Mutations in a minibinder designed against the toxin RelE

The site on RelE, an addiction module toxin from Comamonadaceae, posed a problem of mixed chemistry. Small nonpolar side chains sat among charged ones on a helix, flanked by loops bearing both hydrophobic and acidic groups. A binder had to cover the nonpolar patches without stranding the charges beside them. All structures and outcomes here came from a structural model and remain unverified predictions.

Target sequence: MIWRFWTYVSASGRNDVQKSVDAYETYGRNKFERAVAHLAVSPKSQWDEPHGKKLKNEDPIYEIRYQAFNRQERALGFFDDDGGIFVIVLICYHKGRIYTPPNAIDTAHRRISQIRDHTATTAPLQIFGEDFPPHESQ

Starting binder sequence: MESREARIRRELQELEEKAREIIAAMRAGDTRRSIRLLDELFDLAEKYGRRSGYVLALLRRIAASQ

Folding the sequences together gives this model.
């Protein structure tokens, strides 16, 4: 099974996760996509460094780790095992070993609860589609 | 002498074969092998001038076709 990635959508229709991913420059976008690909082919029990981690004592939260904007990005989310998906609810970063913003974990728990009680929704994560090879048409 | 089109086709075929190996290793439960092969696929894609997003799209397409 390859994990599919989805994103949190607030009750007002905001998708801050997708907005953050869309804002990455090429370097950060490549790092995000590489981390996602490695985790996508890994069973949940193998989600570990360097690309992911289960947060200790913060069940059900896992994180995706990558570098973008010259900082240590963290995409927080949870698994829907029956659907074969991982739902990203928040993108934040580490600054001095501290989550930024400092309430990131609490926000992630709240957003997971909102999805589970149907006060928020989800949408598939949109990443770059197929690259076309450079050839005479370009 | 190989044309530009033939070279690109060969390069894409190599990427696809590696992706199939990754999916096969993943389905066999050989996570260590699938991760190693995925690193190789990213390196090969970069060598052939492909963005990392192409790799993820390729894996999804191969997995869906199997």
């Amino acid at each position: 099974m390859i994990w599919r990635f989805w994103t949190y959508v607030s009750a007002s229709g905001r998708n801050d996760v997708q907005k953050s991913v869309d804002a990455y420059e090429t370097y950060g976008r490549n790092k995000f996509e590489r981390a996602v690909a490695h985790l996508a082919v890994s069973p949940k029990s193998q989600w570990d460094e360097p690309h992911g981690k289960k947060l200790k004592n913060e069940d059900p939260i896992y994180e995706i780790r990558y570098q973008a904007f010259n900082r240590q990005e963290r995409a927080l989310g949870f698994f829907d095992d029956d659907g074969g998906i991982f739902v990203i609810v928040l993108i934040c970063y580490h600054k001095g070993r501290i989550y930024t913003p400092p309430n990131a974990i609490d926000t992630a728990h709240r957003r997971i609860s909102q999805i589970r009680d149907h006060t928020a929704t989800t949408a598939p994560l949109q990443i770059f589609g197929e690259d076309f090879p450079p050839h005479e048409s370009q | 002498m190989e044309s530009r089109e033939a070279r690109i086709r060969r390069e894409l075929q190599e990427l696809e074969e590696k992706a199939r190996e990754i999916i096969a290793a993943m389905r066999a439960g050989d996570t260590r092998r699938s991760i190693r092969l995925l690193d190789e696929l990213f390196d090969l894609a970069e060598k052939y001038g492909r963005r990392s997003g192409y790799v993820l799209a390729l894996l999804r397409r191969i997995a869906a076709s199997q």

The 66-residue binder had three helices. In each round, mutations were made in the template, meaning the best design so far, and the variant was compared with it.

Round 1. Phenylalanine was put in place of Leu38, which lay in the binder's second helix against Ala37 and His38 of the target. The variant scored below the template and was set aside. The ring kept those partners and reached target Val41, but the binder shifted and its Met26 left target Met1 and Ile2. The larger side chain probably could not fit without disturbing the neighboring packing.

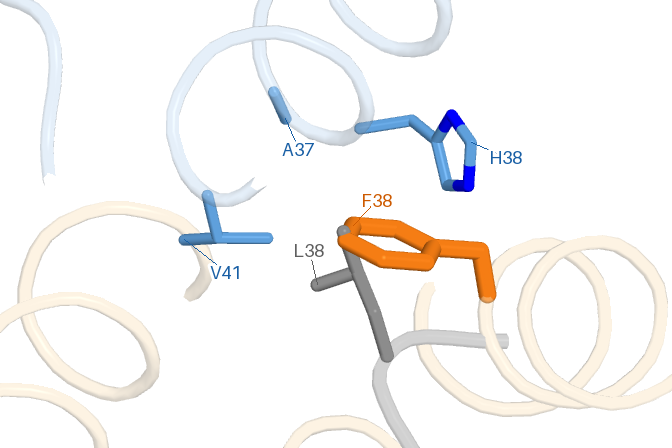
Phenylalanine in place of binder Leu38, near target Ala37, His38 and Val41; in the close-ups, old side chains are gray, new ones orange and target residues blue. Each close-up shows one of several predicted models, with close polar atoms joined by dashes; the text counts only contacts that most of the models share.

Round 2. The binder received tyrosine in place of Arg4, valine in place of both Ile22 and Asp39, and threonine in place of Arg51. Arg4 and Ile22 had only grazed the target, whereas Asp39 hydrogen-bonded to target His38 and Arg51 formed a salt bridge with target Asp131. The variant was far less likely to bind, by the model, and was dropped. It had no reliable placement on the target. Losing the polar links may have contributed, but no single mutation could be blamed.

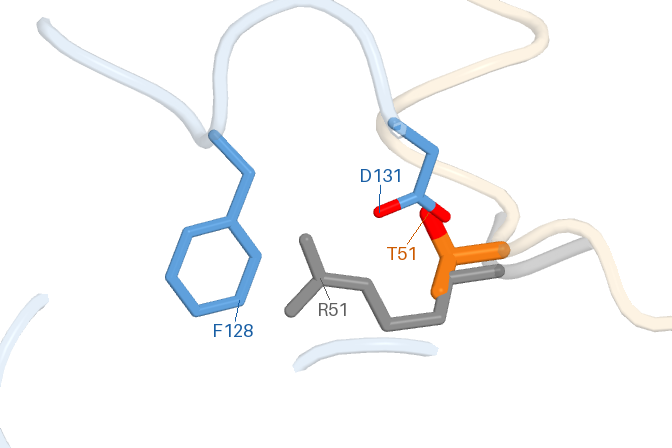
Threonine in place of binder Arg51, overlaid on the earlier design's pose, with target Phe128 and Asp131.

Round 3. Glutamine was tried in place of binder Leu38, the leucine resting on target Ala37 and His38. Predicted affinity was lower, so leucine stayed. The binder moved, and glutamine lay against target Val41 instead. Together with round 1, this suggested that the position suited a nonpolar side chain of moderate size.

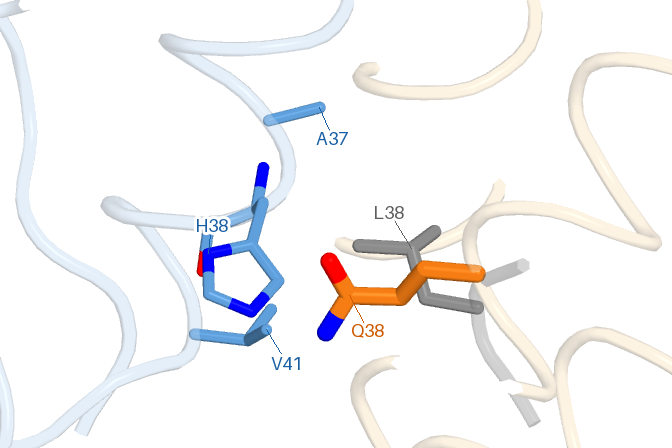
Glutamine in place of binder Leu38, with target Ala37, His38 and Val41.

Round 4. Lysine went in place of Ala57, which touched target Glu130 from the binder's third helix. The mutation was computed to be favorable and entered the template. Lys57 formed a salt bridge with target Asp131 and a hydrogen bond to the backbone of target Ile127, while binder Arg50 gained a salt bridge with Glu130. A long, positively charged side chain plausibly complemented this acidic loop in a way that a methyl group could not.

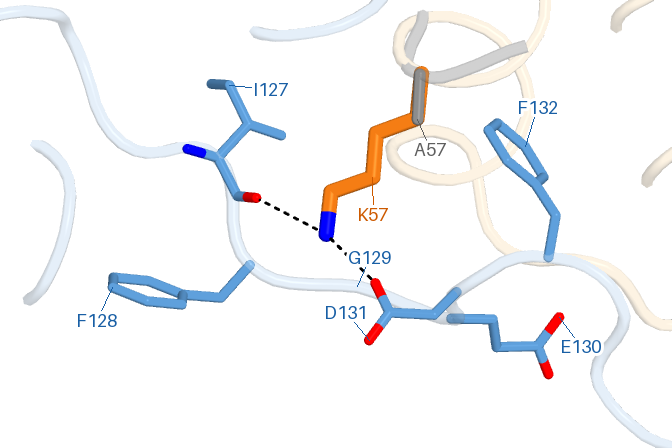
Lysine in place of binder Ala57, beside the target loop from Ile127 to Phe132.

Round 5. Valine was introduced in place of Met26, in the binder's first helix, where methionine contacted target Met1, Ile2 and Val41. This variant scored above the template and replaced it. Valine kept the same partners, while binder Ile23 gained contact with target Ile2 and binder Thr31 hydrogen-bonded to target Gln46. The compact side chain may have let its neighbors settle more closely.

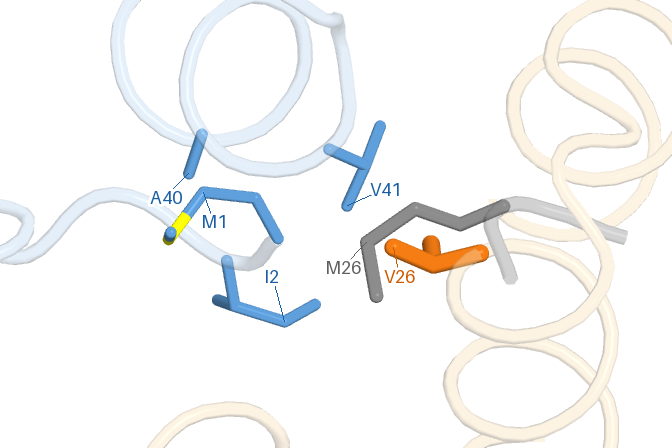
Valine in place of binder Met26, with target Met1, Ile2, Ala40 and Val41.

Round 6. The binder took phenylalanine in place of Leu38, arginine in place of Asp39, and leucine in place of both Phe42 and Arg50. The first three original residues had covered the target helix at Arg34, Ala37 and His38, and Arg50 had paired with target Glu130. Predicted affinity fell sharply, and the set was discarded. The model could not place this binder with confidence. Phe38 had already fared poorly alone, and reversing the charge at position 39 may have turned a salt bridge with target Arg34 into repulsion.

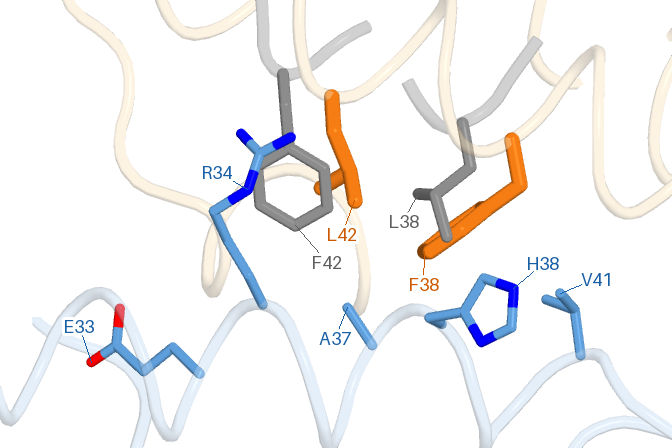
Phenylalanine in place of binder Leu38 and leucine in place of Phe42, with target Glu33, Arg34, Ala37, His38 and Val41.

Round 7. Asparagine was placed in the second helix in place of Ile35, which leaned on target His38. The mutation was predicted to destabilize the complex greatly and was not kept. Asparagine still touched His38 and even hydrogen-bonded to it, but binder Val26, Thr31 and Lys57 lost packing against target Ile2, Pro43 and Ile127, respectively. The new bond apparently did not repay the loss of hydrophobic bulk.

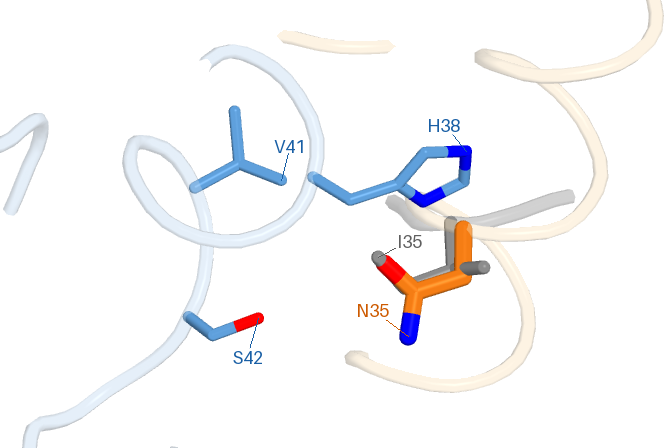
Asparagine in place of binder Ile35, with target His38, Val41 and Ser42.

Round 8. This variant had alanine in place of Leu12, tyrosine in place of Thr31, aspartate in place of Phe42 and glutamine in place of Arg50. On the target, Leu12 had touched Phe132; Thr31, the loop at Ser42, Pro43 and Gln46; Phe42, Arg34 and Ala37; and Arg50, Glu130. It scored far below the template, which was retained. Ala12 and Gln50 made no lasting contact, Tyr31 kept only Pro43, and Asp42 formed a salt bridge with Arg34 but left Ala37. The losses were too scattered to assign to one mutation.

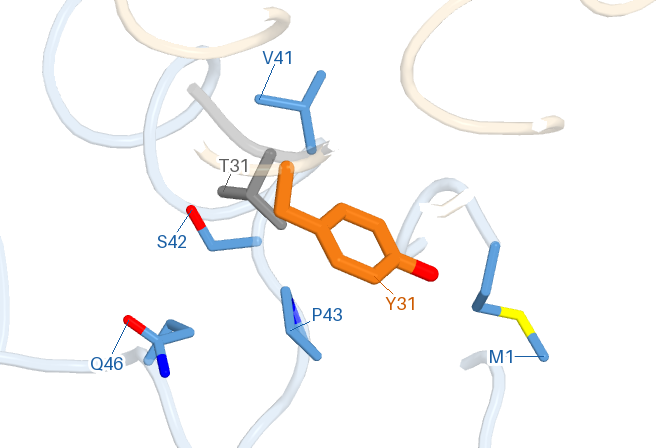
Tyrosine in place of binder Thr31, with target Met1, Val41, Ser42, Pro43 and Gln46.

Round 9. Asparagine was used in place of Asp43, a second-helix residue that only brushed target Arg34. Predicted affinity was essentially unchanged, and the template stood. Asparagine was equally peripheral, suggesting that this negative charge contributed little.

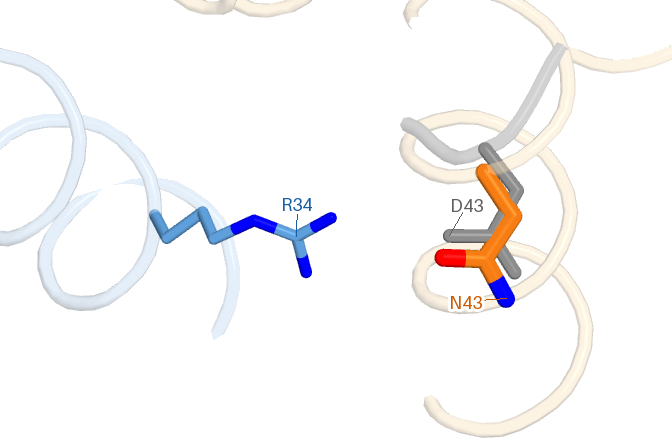
Asparagine in place of binder Asp43, near target Arg34.

Round 10. The third helix received phenylalanine in place of Tyr54, which had marginal contact with target Glu130. The variant scored level with the template and was not adopted. The ring now met target Phe132, but this aromatic contact brought no evident net benefit.

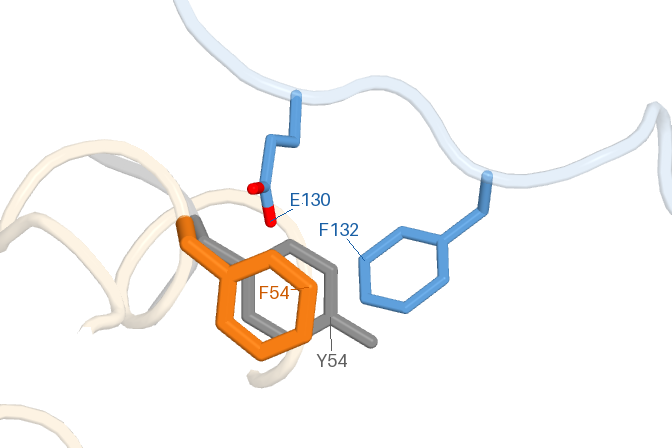
Phenylalanine in place of binder Tyr54, with target Glu130 and Phe132.

Round 11. Glutamate was put in place of binder Phe42, whose ring lay across target Arg34 and Ala37. The mutation was computed to be strongly unfavorable and was rejected. Glutamate formed a salt bridge with Arg34 but lost Ala37, and binder Ser52 lost its packing on target Asn30 and its hydrogen bond to Glu33. Despite the nearby positive charge, the position seemed to need a nonpolar group, probably to cover the arginine's hydrocarbon stem.

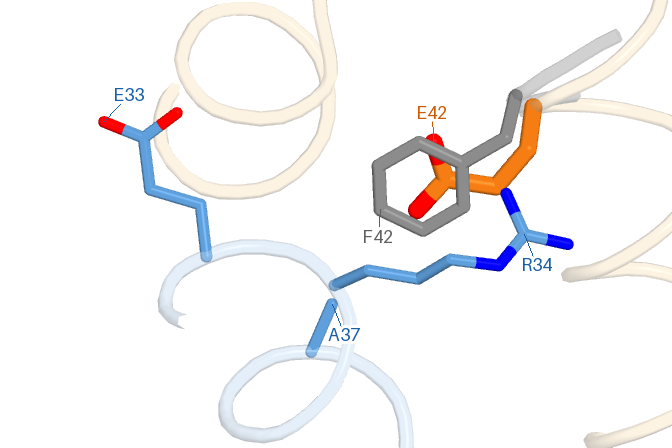
Glutamate in place of binder Phe42, with target Glu33, Arg34 and Ala37.

Round 12. The mutations were lysine in place of Leu12, glutamine in place of Ile22, leucine in place of Val26 and valine in place of Arg60. On the target, Leu12 had contacted Phe132, Ile22 had skimmed Val41, Val26 had met Met1, Ile2 and Val41, and Arg60 had hydrogen-bonded to the Leu125 backbone. By the model, the variant was much less likely to bind, and it went no further. The binder shifted, leaving all the new side chains with little or no contact. Departure from the hydrophobic patch around target Ile2 was a plausible cause, although the responsible mutation was not isolated.

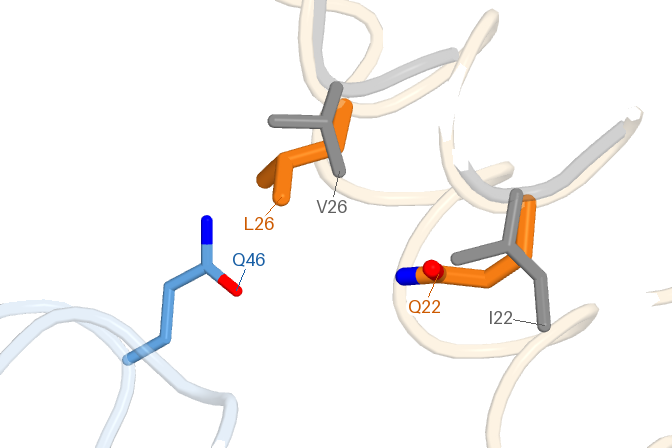
Leucine in place of binder Val26 and glutamine in place of Ile22, near target Gln46, with the old binder overlaid on the new pose.

Round 13. Methionine was tried in place of Phe42, the binder's contact with target Arg34 and Ala37. It scored below the template, so phenylalanine remained. Methionine lay against Arg34 and His38 and no longer reached Ala37. The penalty was smaller than with glutamate, consistent with a preference for nonpolar groups, though this flexible chain perhaps filled the space less well than the ring.

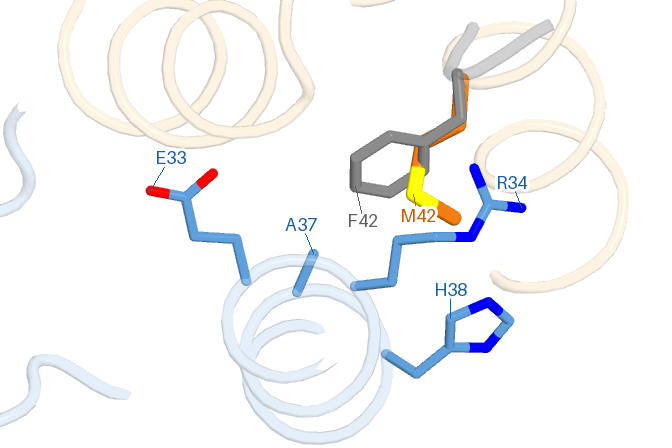
Methionine in place of binder Phe42, with target Glu33, Arg34, Ala37 and His38.

Round 14. The binder was given glutamine in place of Leu38, glutamate in place of Arg50, isoleucine in place of Leu56 and arginine in place of Lys57. The leucines had packed against the target helix, with Leu56 also reaching Ile127, while Arg50 and Lys57 had paired with target Glu130 and Asp131, respectively. The combination was predicted to destabilize the complex severely and was abandoned. In a shifted pose, Gln38 hydrogen-bonded to target His38, Ile56 met Ala37 and Phe128, Arg57 paired with Glu136, and Glu50 had no steady partner. Gln38 had been unfavorable alone, and an acid beside the acidic loop may have added to the cost.

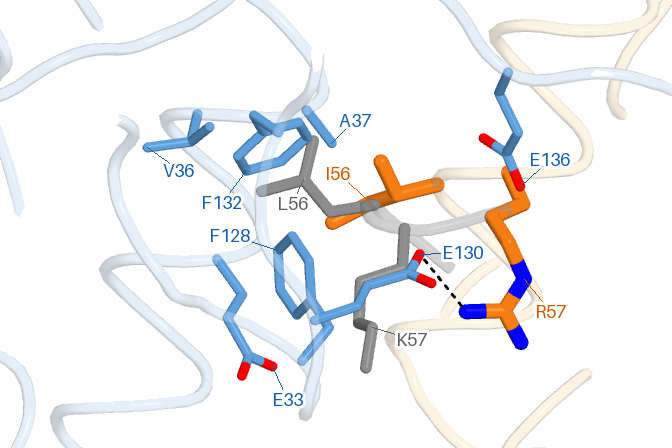
Isoleucine in place of binder Leu56 and arginine in place of Lys57, with target residues including Ala37, Phe128, Glu130 and Glu136.

Round 15. This variant had arginine in place of Leu12, leucine in place of Phe42, alanine in place of Ser52 and isoleucine in place of Arg60. On the target, Leu12 had touched Phe132 and Phe42 had touched Arg34 and Ala37, while Ser52 hydrogen-bonded to Asn30 and Glu33, and Arg60 to the Leu125 backbone. Predicted affinity was higher, and all four mutations entered the template. Arg12 had no stable contact, Leu42 kept Arg34, and Ile60 rested on target Arg4. Ala52 packed against Glu33 and Arg34 and hydrogen-bonded to Asn30 through its backbone, while binder Arg51 gained a salt bridge with Glu33. Closer seating of the third helix, or removal of a positive charge near target Arg4, might explain the gain, but neither was tested alone.

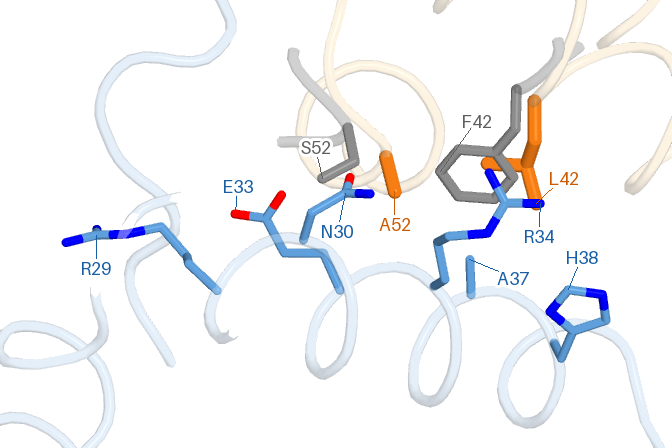
Alanine in place of binder Ser52 and leucine in place of Phe42, along the target helix from Arg29 to His38.

Round 16. Phenylalanine was again put in place of binder Tyr54, which now packed against target Glu130. The mutation was computed to be neutral, and tyrosine was kept. Phenylalanine made no persistent contact, suggesting once more that the tyrosine hydroxyl mattered little.

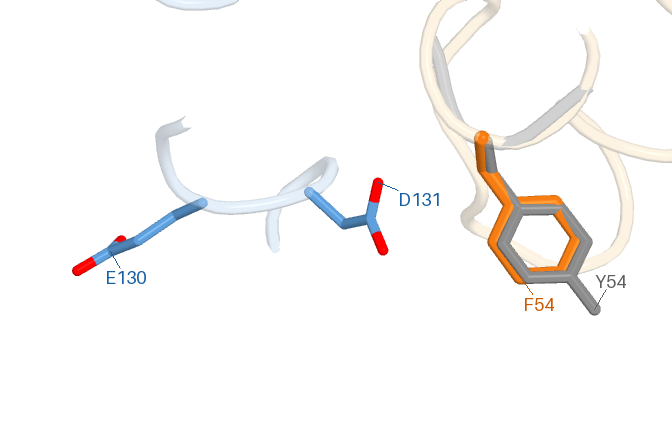
Phenylalanine in place of binder Tyr54, with target Glu130 and Asp131.

Round 17. Serine went in place of Arg51, a binder loop residue that paired with target Glu33, hydrogen-bonded to the Phe128 backbone, touched Glu130 and lay close to Arg29. The variant was about as likely to bind, by the model, and the template was unchanged. Serine only grazed the target. Relief of repulsion from Arg29 may have offset the lost bonds.

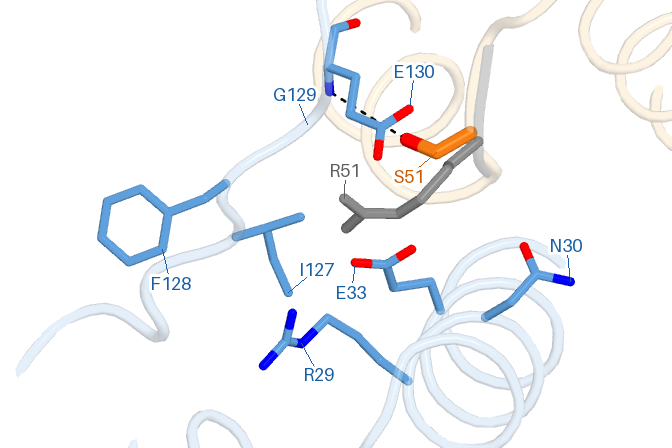
Serine in place of binder Arg51, with target Arg29, Asn30, Glu33 and Ile127 to Glu130.

Round 18. The binder received phenylalanine in place of Leu42, glutamine in place of Arg50, proline in place of Gly53 and valine in place of Tyr54. Leu42 had contacted target Arg34, Arg50 had skirted the acidic loop, the Gly53 backbone had hydrogen-bonded to target Glu33, and Tyr54 had touched Glu130. The variant scored below the template and was not kept. Phe42 added contacts with Ala37 and His38, and Val54 with Phe132, but Gln50 and Pro53 scarcely met the target, and the binder shifted. Proline has no backbone amide hydrogen to offer Glu33, making it a plausible but unproven cause.

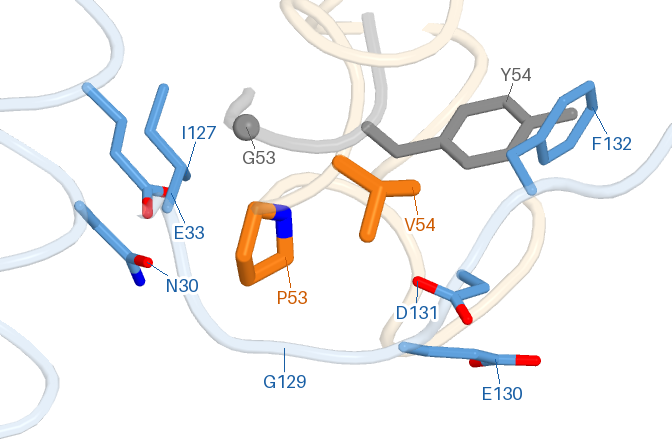
Valine in place of binder Tyr54 and proline in place of Gly53, with target residues including Asn30, Glu33, Glu130 and Phe132.

The best design overall was the template from round 15, which scored far above the starting binder and had a confidently predicted interface. It carried Arg12, Val26, Leu42, Ala52, Lys57 and Ile60.

Final binder sequence: MESREARIRRERQELEEKAREIIAAVRAGDTRRSIRLLDELLDLAEKYGRRAGYVLKLLIRIAASQ

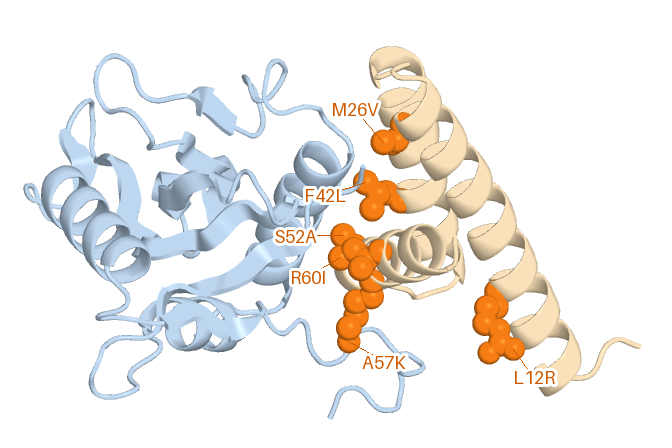
The final complex, with the target in pale blue, the binder in pale orange and side chains differing from the start as orange spheres.

The predictions favored a hydrophobic core against the target helix: binder Ile35 and Leu38 at target His38 and Ala37, and a nonpolar residue at position 42 against Arg34. Phenylalanine outscored methionine at 42, and leucine served in the best combination. Compact Val26, supported by Ile23, suited the patch formed by target Met1, Ile2 and Val41, while the acidic loop favored Lys57. The best design also kept Thr31 at target Pro43 and Gln46, Asp39 at His38, and small residues at 52 and 53 whose backbones bonded to Asn30 and Glu33, although these were not tested singly. Positions 43, 51 and 54 tolerated the single changes tried. The predictions disfavored added bulk at position 38 and polar replacements at 35, 38 or 42, even when these offered a new hydrogen bond or salt bridge.